Editing a nanobody against an RsbRD N-terminal domain-containing protein

The target is a bacterial RsbT co-antagonist protein RsbRD N-terminal domain-containing protein, or possibly one domain of it: MRADTFAKLVTLETLVDAEIGHFLEQRAPGMDRFREGIVTRVSDLVDQIDALDAVAAARVYDAIVDFLAELPEDDAGIVEATLRFKRAVDRVVARGMEARDLAQASTWATVLDELLEELADEYHAAVRPGGEVRPREYLRAQFLLERAREAAERILWAADAGAEQEAELRDEMDRLLFAVRSRRLKPTEVDFLIRAPQRLARRWRPSTLSRIGGFVIGQLLRRRSAPRQEPRNP

The binder starts as this nanobody: ELQLVESGGGLVQAGGSLTVSCAASGRTSGIGDMGWSRQAPGKERELVAVILPVGITAYADTVKGRFTISRDNAKNTLYLQMNSLKPEDTAMYYCAARTWFGSEFDYWGQGTQVTVSG

Backbone model:
């Protein structure tokens, strides 16, 4: 299993968590609408996973079907069913990914980038031009941000990063947290704030094409024509 | 390592109120869900209340409306406010935590005893 497939599985789980959170807060219009909401929310991600790893997509689809069939009416039962779903996703990951891959900073940098891209989409959907905030989309943005903050911590632990790199990434994640929680920024302003932790995390991403793209290629070409430092990230 | 320590248990009369607390220490970054479980003598442990990230709460039907879970992130402390206590609420109350990417509550405190006398 590739890190980008894993990142989409993490994003899918996070969106399911947010839908569960919404349902636990507000039961109307009921269980059938909730099931439809989950299917609607994750269908695009299942299609994206299928394009990368058809076996993982089939297995996560089966896990979603089983989860939706098992949902009880009580809060504690819903929480327990959600944990069973997460264990089913963990089994999908364990079949395609080794413990050493899950310990890599590059894996979690890929997860962080995917979560931040989805956060941008959900914040755009949540905060309307007239200042209206859509609570369901905003809740998804909040869950994505919290999961992204944890992914950032896993990068730092796996990389054994120095105090300066730790402070930089944590500071940018904290700025993003403050901005999203304030609800006062336009979607394009949040997009700008997302770029900083994405840029910082690139130093740990495996990147053949994106790191060889215009900036990296330009640095290498100038290096041959004039003194320049090596590209920084592994 | 993450450590959880409960406090605030005791003896209370039926209809009374009690708050139990859970202090989290050590590696507290990466905590996702937190919750309270209880175990009465001769019974299985049961989930009582959970607080999800962003502050969403869930309760067992047997305590819903009487118990309130809350979390003070600045103090790394979890609370359970228990009102309208019944003798059936007599149990050892355990604090539990799950990491963000964990699929189980893997971290548990040693518990605090709550005894409700009729």
């Amino acid at each position: 299993m590739r890190a980008d497939t894993f990142a989409k599985l993490v994003t899918l789980e996070t969106l399911v968590d947010a839908e569960i959170g919404h349902f636990l807060e507000q039961r109307a219009p009921g269980m059938d609408r909730f099931r439809e909401g989950i299917v609607t929310r994750v269908s695009d991600l299942v299609d994206q996973i299928d394009a990368l790893d058809a076996v993982a997509a089939a297995r996560v689809y089966d896990a979603i079907v089983d989860f939706l069939a098992e949902l009880p009416e009580d809060d504690a039962g819903i929480v327990e069913a959600t944990l069973r779903f997460k264990r089913a996703v963990d089994r999908v990951v364990a079949r395609g990914m080794e413990a050493r891959d899950l310990a890599q900073a590059s894996t979690w940098a890929t997860v962080l980038d995917e979560l931040l891209e989805e956060l941008a989409d959900e914040y755009h959907a949540a905060v309307r031009p007239g200042g209206e905030v859509r609570p369901r989309e905003y809740l998804r943005a909040q869950f994505l941000l919290e999961r992204a903050r944890e992914a950032a911590e896993r990068i730092l632990w796996a990389a054994d990063a120095g105090a300066e790199q730790e402070a930089e990434l944590r500071d940018e994640m904290d700025r993003l947290l403050f901005a999203v929680r304030s609800r006062r920024l336009k979607p394009t302003e949040v997009d700008f704030l997302i770029r900083a932790p994405q840029r910082l995390a690139r130093r740990w991403r495996p990147s053949t094409l994106s790191r060889i793209g215009g900036f990296v290629i330009g640095q290498l070409l100038r290096r041959r024509s004039a003194p320049r430092q090596e590209p920084r990230n592994p | 390592e993450l450590q959880l320590v409960e406090s605030g248990g005791g003896l209370v009369q039926a209809g009374g109120s009690l708050t139990v607390s859970c202090a989290a220490s050590g590696r507290t970054s990466g905590i996702g869900d937190m919750g309270w479980s209880r175990q009465a003598p001769g019974k299985e442990r049961e989930l009582v209340a959970v607080i999800l990230p962003v502050g969403i709460t869930a309760y067992a039907d047997t305590v819903k409306g009487r118990f309130t879970i809350s979390r003070d992130n600045a103090k790394n402390t979890l609370y359970l406010q228990m009102n309208s206590l019944k003798p059936e609420d007599t149990a050892m109350y355990y604090c539990a935590a799950r990491t963000w990417f964990g699929s189980e509550f893997d971290y548990w405190g040693q518990g605090t005893q709550v005894t409700v006398s009729g």

The site is mostly helical, mixing nonpolar target residues such as L24, L83 and F143 with charged ones such as K86, R87 and E150. The nanobody meets it mainly through CDR2, CDR3 and nearby framework. Numbering is sequential along each chain and follows no antibody scheme. All structures and outcomes here are computed, with binding judged by scoring predicted complexes rather than by measurement.

What does V54F do to the starting design? The binder's V54, in CDR2, rests against target Q142 and F143.

The variant ranks far worse and is dropped. No reliable binding pose emerges, so there are no new contacts to explain why. The larger ring may be hard to accommodate with the rest of the binder as it stands.

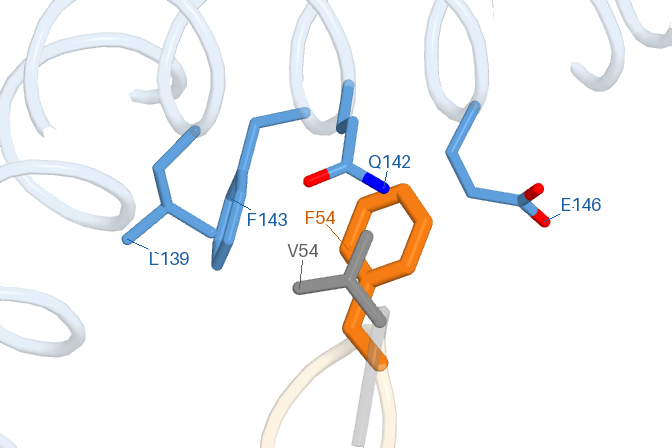
V54F beside target L139, Q142, F143 and E146, with the old side chain gray, the new one orange and target residues blue. The close-ups each come from a single predicted structure, whose polar contacts are dashed; the text follows the consensus of the predictions, so the two can differ.

How does S103W fare? In CDR3, S103 lies against target K86 and R87, with a backbone hydrogen bond to R87 and another hydrogen bond to D90.

The modelled interface deteriorates, and serine stays. Tryptophan only grazes target D90, and the binder shifts, gaining salt bridges elsewhere but losing the backbone bond from its Y59 to target D75. A small polar residue probably fits this charged spot better than a bulky ring.

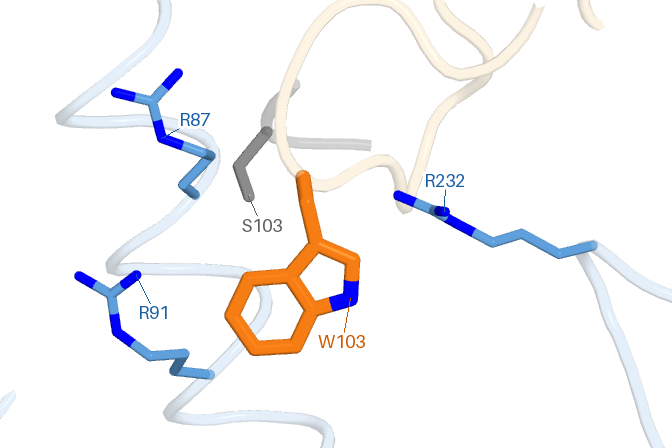
S103W with target R87, R91 and R232, the old binder overlaid on the new pose.

What follows from reversing a charge with R98E? The CDR3 arginine touches target L83 and K86, placing two positive charges close together.

The edit is predicted to be severely damaging, so the start remains the running best. E98 does form a salt bridge with target K86, but binder G30, I56 and A58 lose contacts with target E150, L24 and D75, respectively. A carboxylate may be a poor neighbor for the target's nonpolar L83, whatever it gains from the lysine.

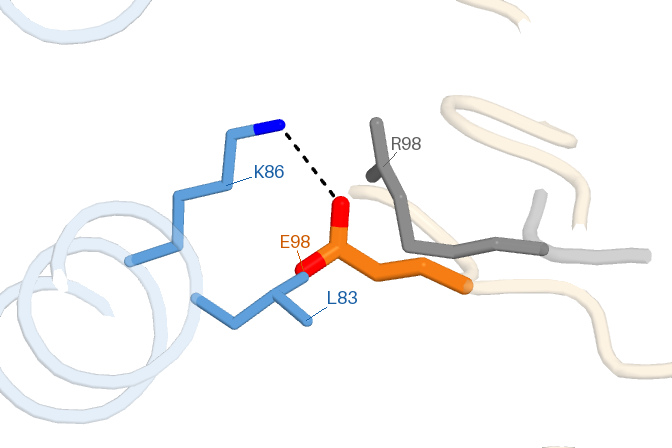
R98E next to target L83 and K86.

What happens with V54F+R98L+W100F? Binder V54 contacts target Q142 and F143, binder R98 meets target L83 and K86, and W100 in CDR3 lies along target E146, R147 and E150.

This design ranks better and becomes the running best, carrying all three edits forward. F54 extends its reach to target L139 and E146. L98 keeps target L83 without setting a positive charge beside K86. F100 retains the tryptophan's partners and adds a backbone hydrogen bond to target R147. Elsewhere, binder R27 gains a salt bridge to target E150, and binder L52 meets target L24. Relief of repulsion and broader packing are plausible reasons, but no single edit can take the credit. Since V54F alone ranks far worse, its effect evidently depends on its companions.

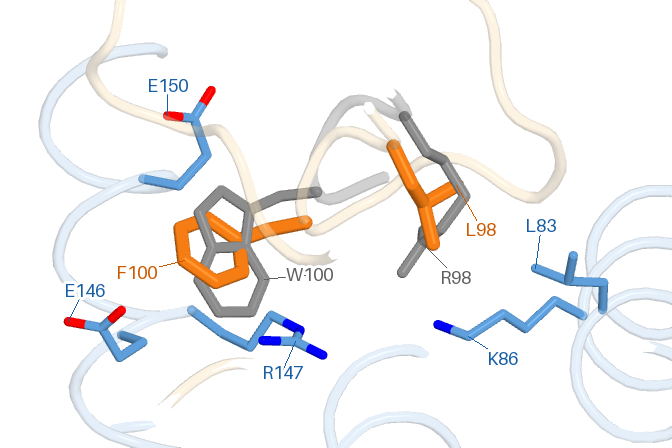
W100F and R98L among target L83, K86, E146, R147 and E150.

Where does F54G+L98Q+F101Y rank? The binder's F54 covers target L139, Q142, F143 and E146, its L98 touches target L83, and its F101 sits among target V10, W108, R147, E150 and R154.

It falls far below the running best and has no dependable pose. Removing one ring and making two nonpolar side chains more polar could each disturb packing, but their effects cannot be separated here.

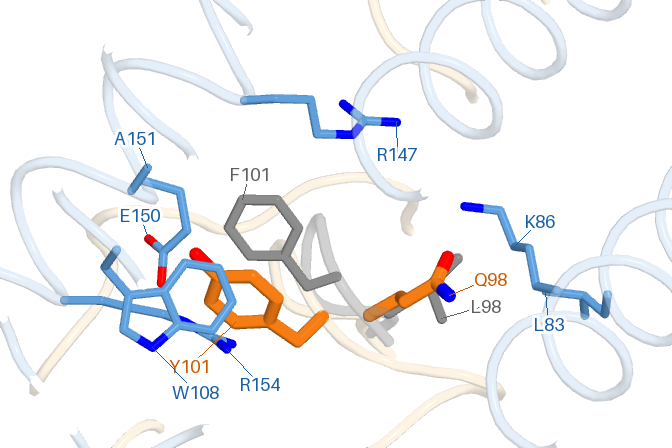
F101Y and L98Q, placed on the earlier pose, with target L83, K86, W108, R147, E150, A151 and R154.

What is the effect of T57M? This CDR2 threonine only brushes target L24 and D75.

The result is inferior by the score, and threonine is kept. Methionine engages those residues no more closely, while the binder's neighboring I56 loses target L24. The longer side chain seems to unsettle the loop without finding a surface of its own.

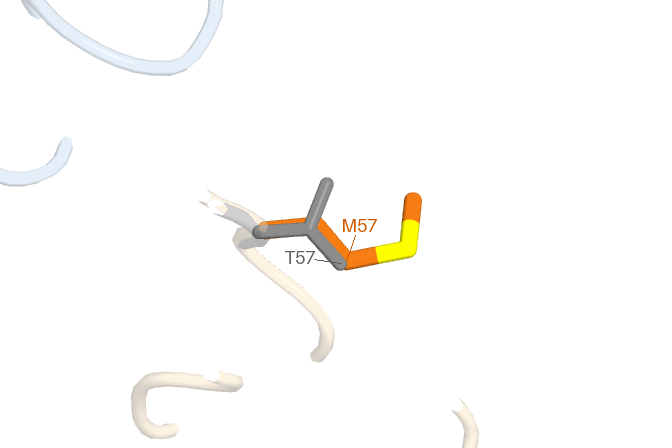
T57M, with no target residue near enough to draw.

How does the interface respond to S29N+A58Y+S103W? S29 in CDR1 skims target E150, A58 in CDR2 sits against target L24 and D75, and binder S103 touches target K86 and hydrogen-bonds to R87 and D90.

The modelled interface deteriorates sharply, and none of the edits is kept. The binder cannot be placed with confidence. S103W already ranks worse alone in the starting design, and tyrosine may crowd the alanine's space, though this step isolates neither.

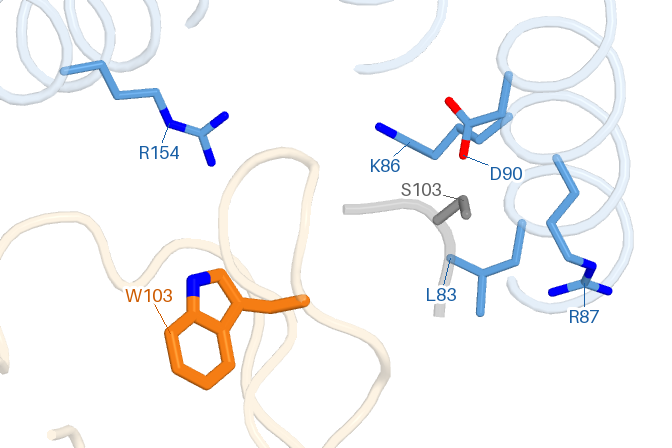
S103W on the earlier pose, with target L83, K86, R87, D90 and R154.

What does F54G do by itself? It removes the binder ring that spans target L139, Q142, F143 and E146.

The design ranks far worse, so F54 stays. Glycine retains only a faint contact with target Q142, and the pose moves. New contacts appear around CDR1, but binder R27 loses its salt bridge, and binder L52 and A58 lose target L24 and D75, respectively. In this background the ring probably anchors CDR2.

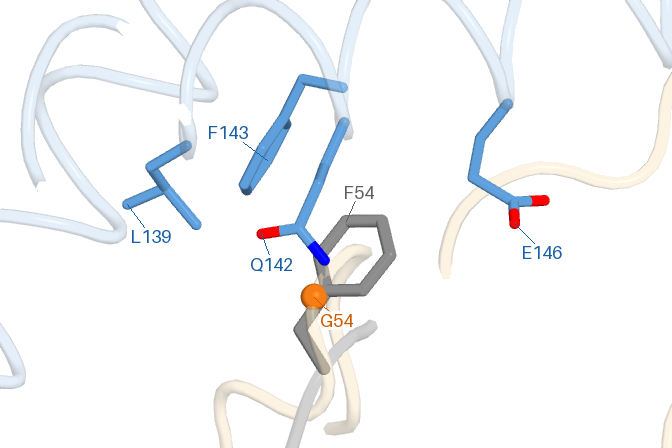
F54G beside target L139, Q142, F143 and E146.

How does L98D compare with the running best? The binder's leucine makes a nonpolar contact with target L83.

Aspartate is far inferior by the score and is discarded. No trustworthy pose is available to inspect. Together with R98E, this suggests that acids suit the position poorly despite the target's nearby K86. Both leucine and the long stem of arginine can offer target L83 a hydrocarbon surface.

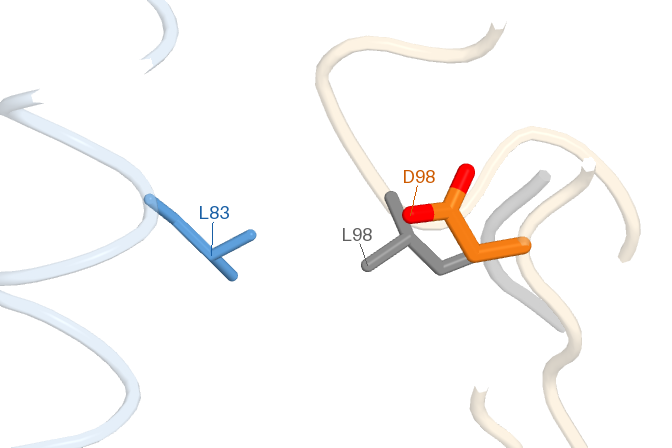
L98D set on the earlier pose beside target L83.

What comes of F105V? This CDR3 phenylalanine also leans on target L83.

The prediction is that it does heavy damage, and the running best is unchanged. Valine leaves target L83 and scarcely reaches R87. Contacts change elsewhere too: binder D33 pairs with target K86 but approaches the like-charged D17, while binder R27, L52 and Y59 each lose an interaction. Valine is nonpolar but apparently too short to do the ring's job.

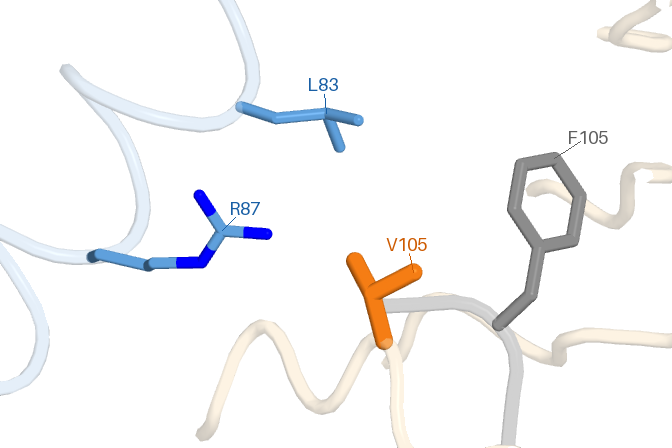
F105V with target L83 and R87.

What does adding a small side chain with G102S do? The glycine, in CDR3, makes only glancing contact with target K86.

The modelled interface improves, and G102S joins the running best. Serine itself still hardly touches K86. Binder F100 gains a backbone hydrogen bond to target R154, while binder I56 loses target L24 and F143. The local contacts do not explain the gain, although serine, being less flexible than glycine, may steady a useful loop shape.

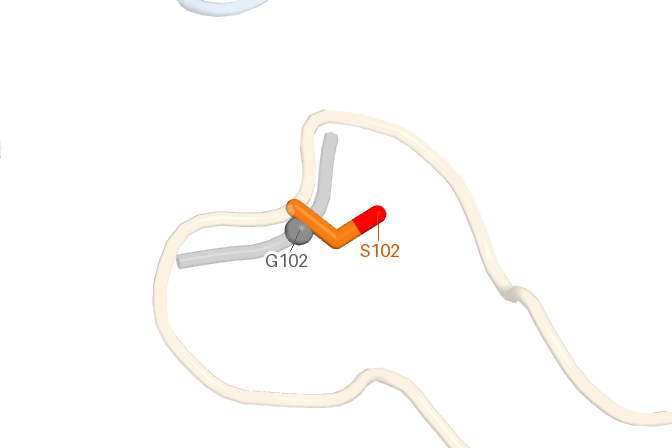
G102S, with no target residue within drawing distance.

How does the conservative edit E104D fare? In the running best, this CDR3 glutamate lightly contacts target L83 and R87.

It ranks worse, and E104 remains. Aspartate forms a salt bridge with target R87, so the contacts alone do not account for the decline. As with R98E, a new ion pair is no guarantee of a better predicted interface.

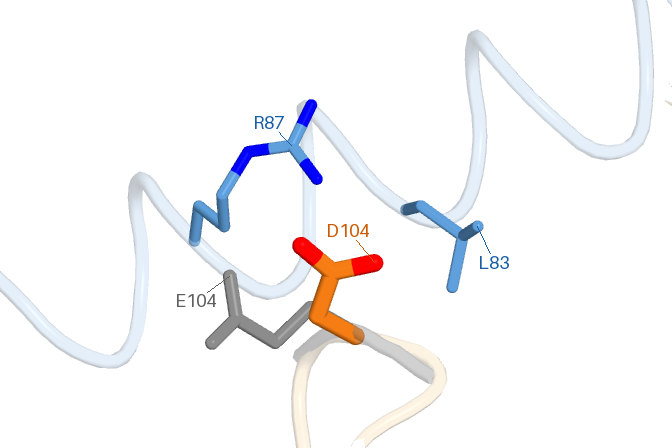
E104D near target L83 and R87.

What happens with G30W+P53S+I56R? G30 in CDR1 just reaches target E150. In CDR2, P53 rests on target E146, and I56 on target G21, E25 and L139.

The combination is predicted to be highly damaging and is set aside, having produced no convincing pose. Added bulk in CDR1, loss of proline's rigidity and a charge beside target L139 are all possible causes.

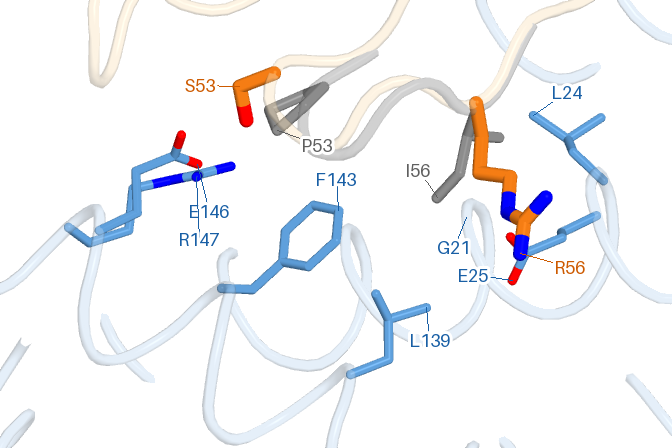
I56R and P53S on the earlier pose, with target G21, L24, E25, L139, F143, E146 and R147.

Where does P53S+F54N+F101L stand? Binder P53 and F54 together cover target L139, Q142, F143 and E146, while binder F101 nestles among target V10, W108, R147, E150 and R154.

By the score it is far inferior, and the running best stands. Its placement on the target is uncertain. Losing an aromatic ring from both CDR2 and CDR3 probably costs much of their packing, though the proline edit may contribute.

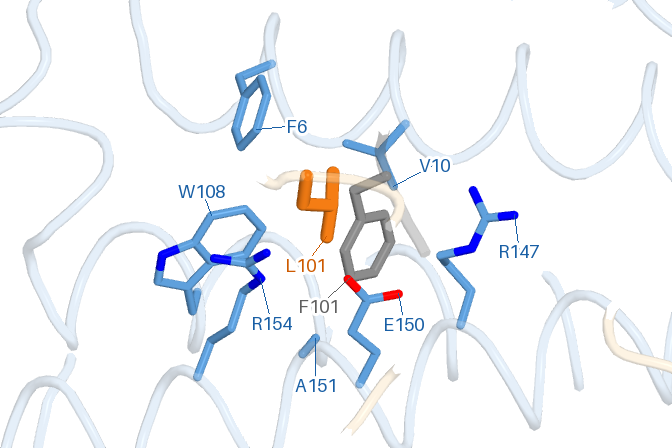
F101L among target F6, V10, W108, R147, E150, A151 and R154.

What is the result of F54L+I56T+E104V? The binder's F54 lies across target L139, Q142, F143 and E146, its I56 meets target G21, E25 and L139, and its E104 brushes target L83 and R87.

The variant ranks far worse and is not carried forward. No reliable complex is predicted. Leucine lacks the ring's flat face, and threonine is smaller and more polar than isoleucine, so CDR2 may lose nonpolar coverage. The share due to E104V is unknown.

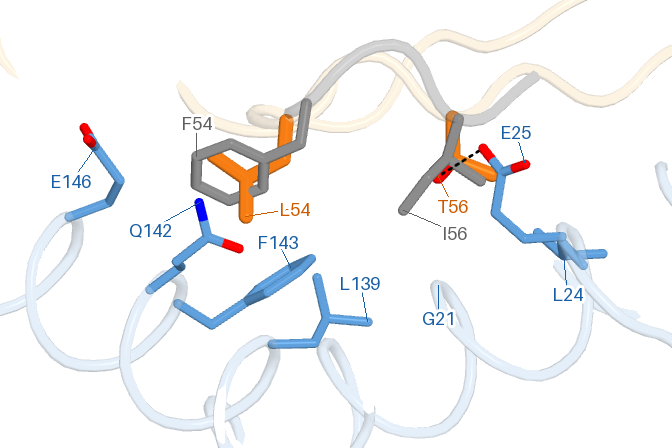
F54L and I56T with target G21, L24, E25, L139, Q142, F143 and E146.

How does F54G behave now that the binder carries S102? The ring still contacts target L139, Q142, F143 and E146.

Again the modelled interface deteriorates greatly, this time leaving no credible pose, and F54 is retained. The same outcome in two backgrounds supports the inference that these designs rely on this side chain.

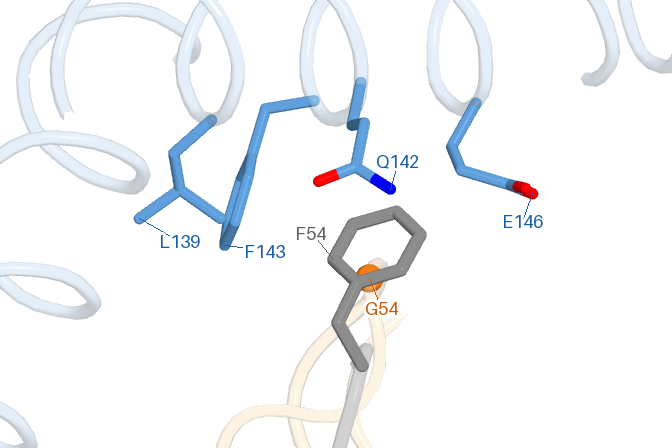
F54G with target L139, Q142, F143 and E146.

What does P53N+L98G+F101Y do? Binder P53 touches target E146, binder L98 touches target L83, and binder F101 is surrounded by target V10, W108, R147, E150 and R154.

It is predicted to be very damaging and is dropped, with no well-defined pose. Glycine removes the side chain that meets target L83, asparagine may loosen CDR2, and the tyrosine hydroxyl may fit poorly. F101Y is never tested alone, so its own cost remains open.

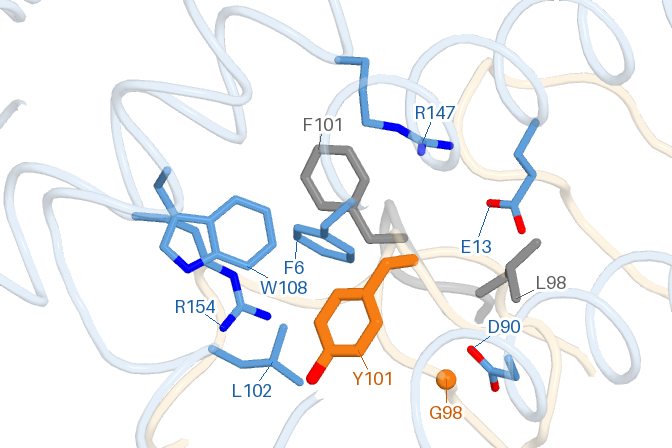
F101Y and L98G with target F6, E13, D90, L102, W108, R147 and R154.

The best design overall is V54F+R98L+W100F+G102S, which ranks far better than the start and has a confidently predicted interface: ELQLVESGGGLVQAGGSLTVSCAASGRTSGIGDMGWSRQAPGKERELVAVILPFGITAYADTVKGRFTISRDNAKNTLYLQMNSLKPEDTAMYYCAALTFFSSEFDYWGQGTQVTVSG

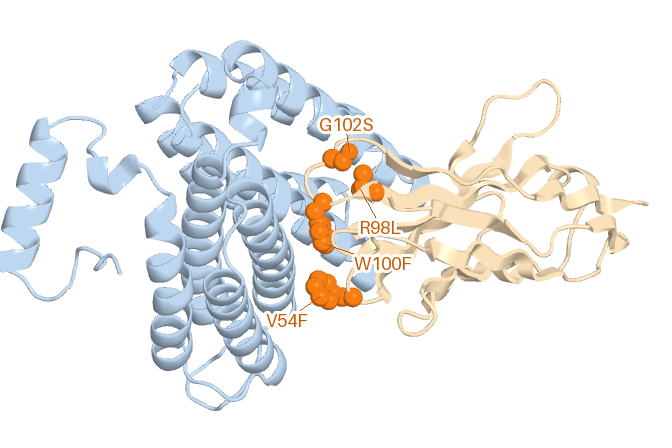
The whole final complex, with the target pale blue, the binder pale orange and side chains that differ from the start as orange spheres.

For this target, the predictions favor nonpolar packing from both CDR2 and CDR3. In CDR2, that means phenylalanine at 54 over target L139, Q142, F143 and E146, a choice favored only in designs that also carry L98 and F100. In CDR3, it means leucine at 98 and phenylalanine at 105 against target L83, serine at 102, and a small hydrogen-bonding serine at 103 facing target R87 and D90.

The modelled interface also rests on the binder's aromatic F100 and F101, around target W108, R147, E150 and R154, and on its nonpolar P53, I56 and A58, although these positions are edited only in combinations. The unedited framework adds support, with binder L47 on target A76, V79 and E80, and binder K64 paired with target D75.

The predictions disfavor acids at binder position 98, glycine at 54, valine at 105, tryptophan at 103, methionine at 57 and aspartate at 104. Although the site is rich in charges, they favor preserving close packing over adding salt bridges.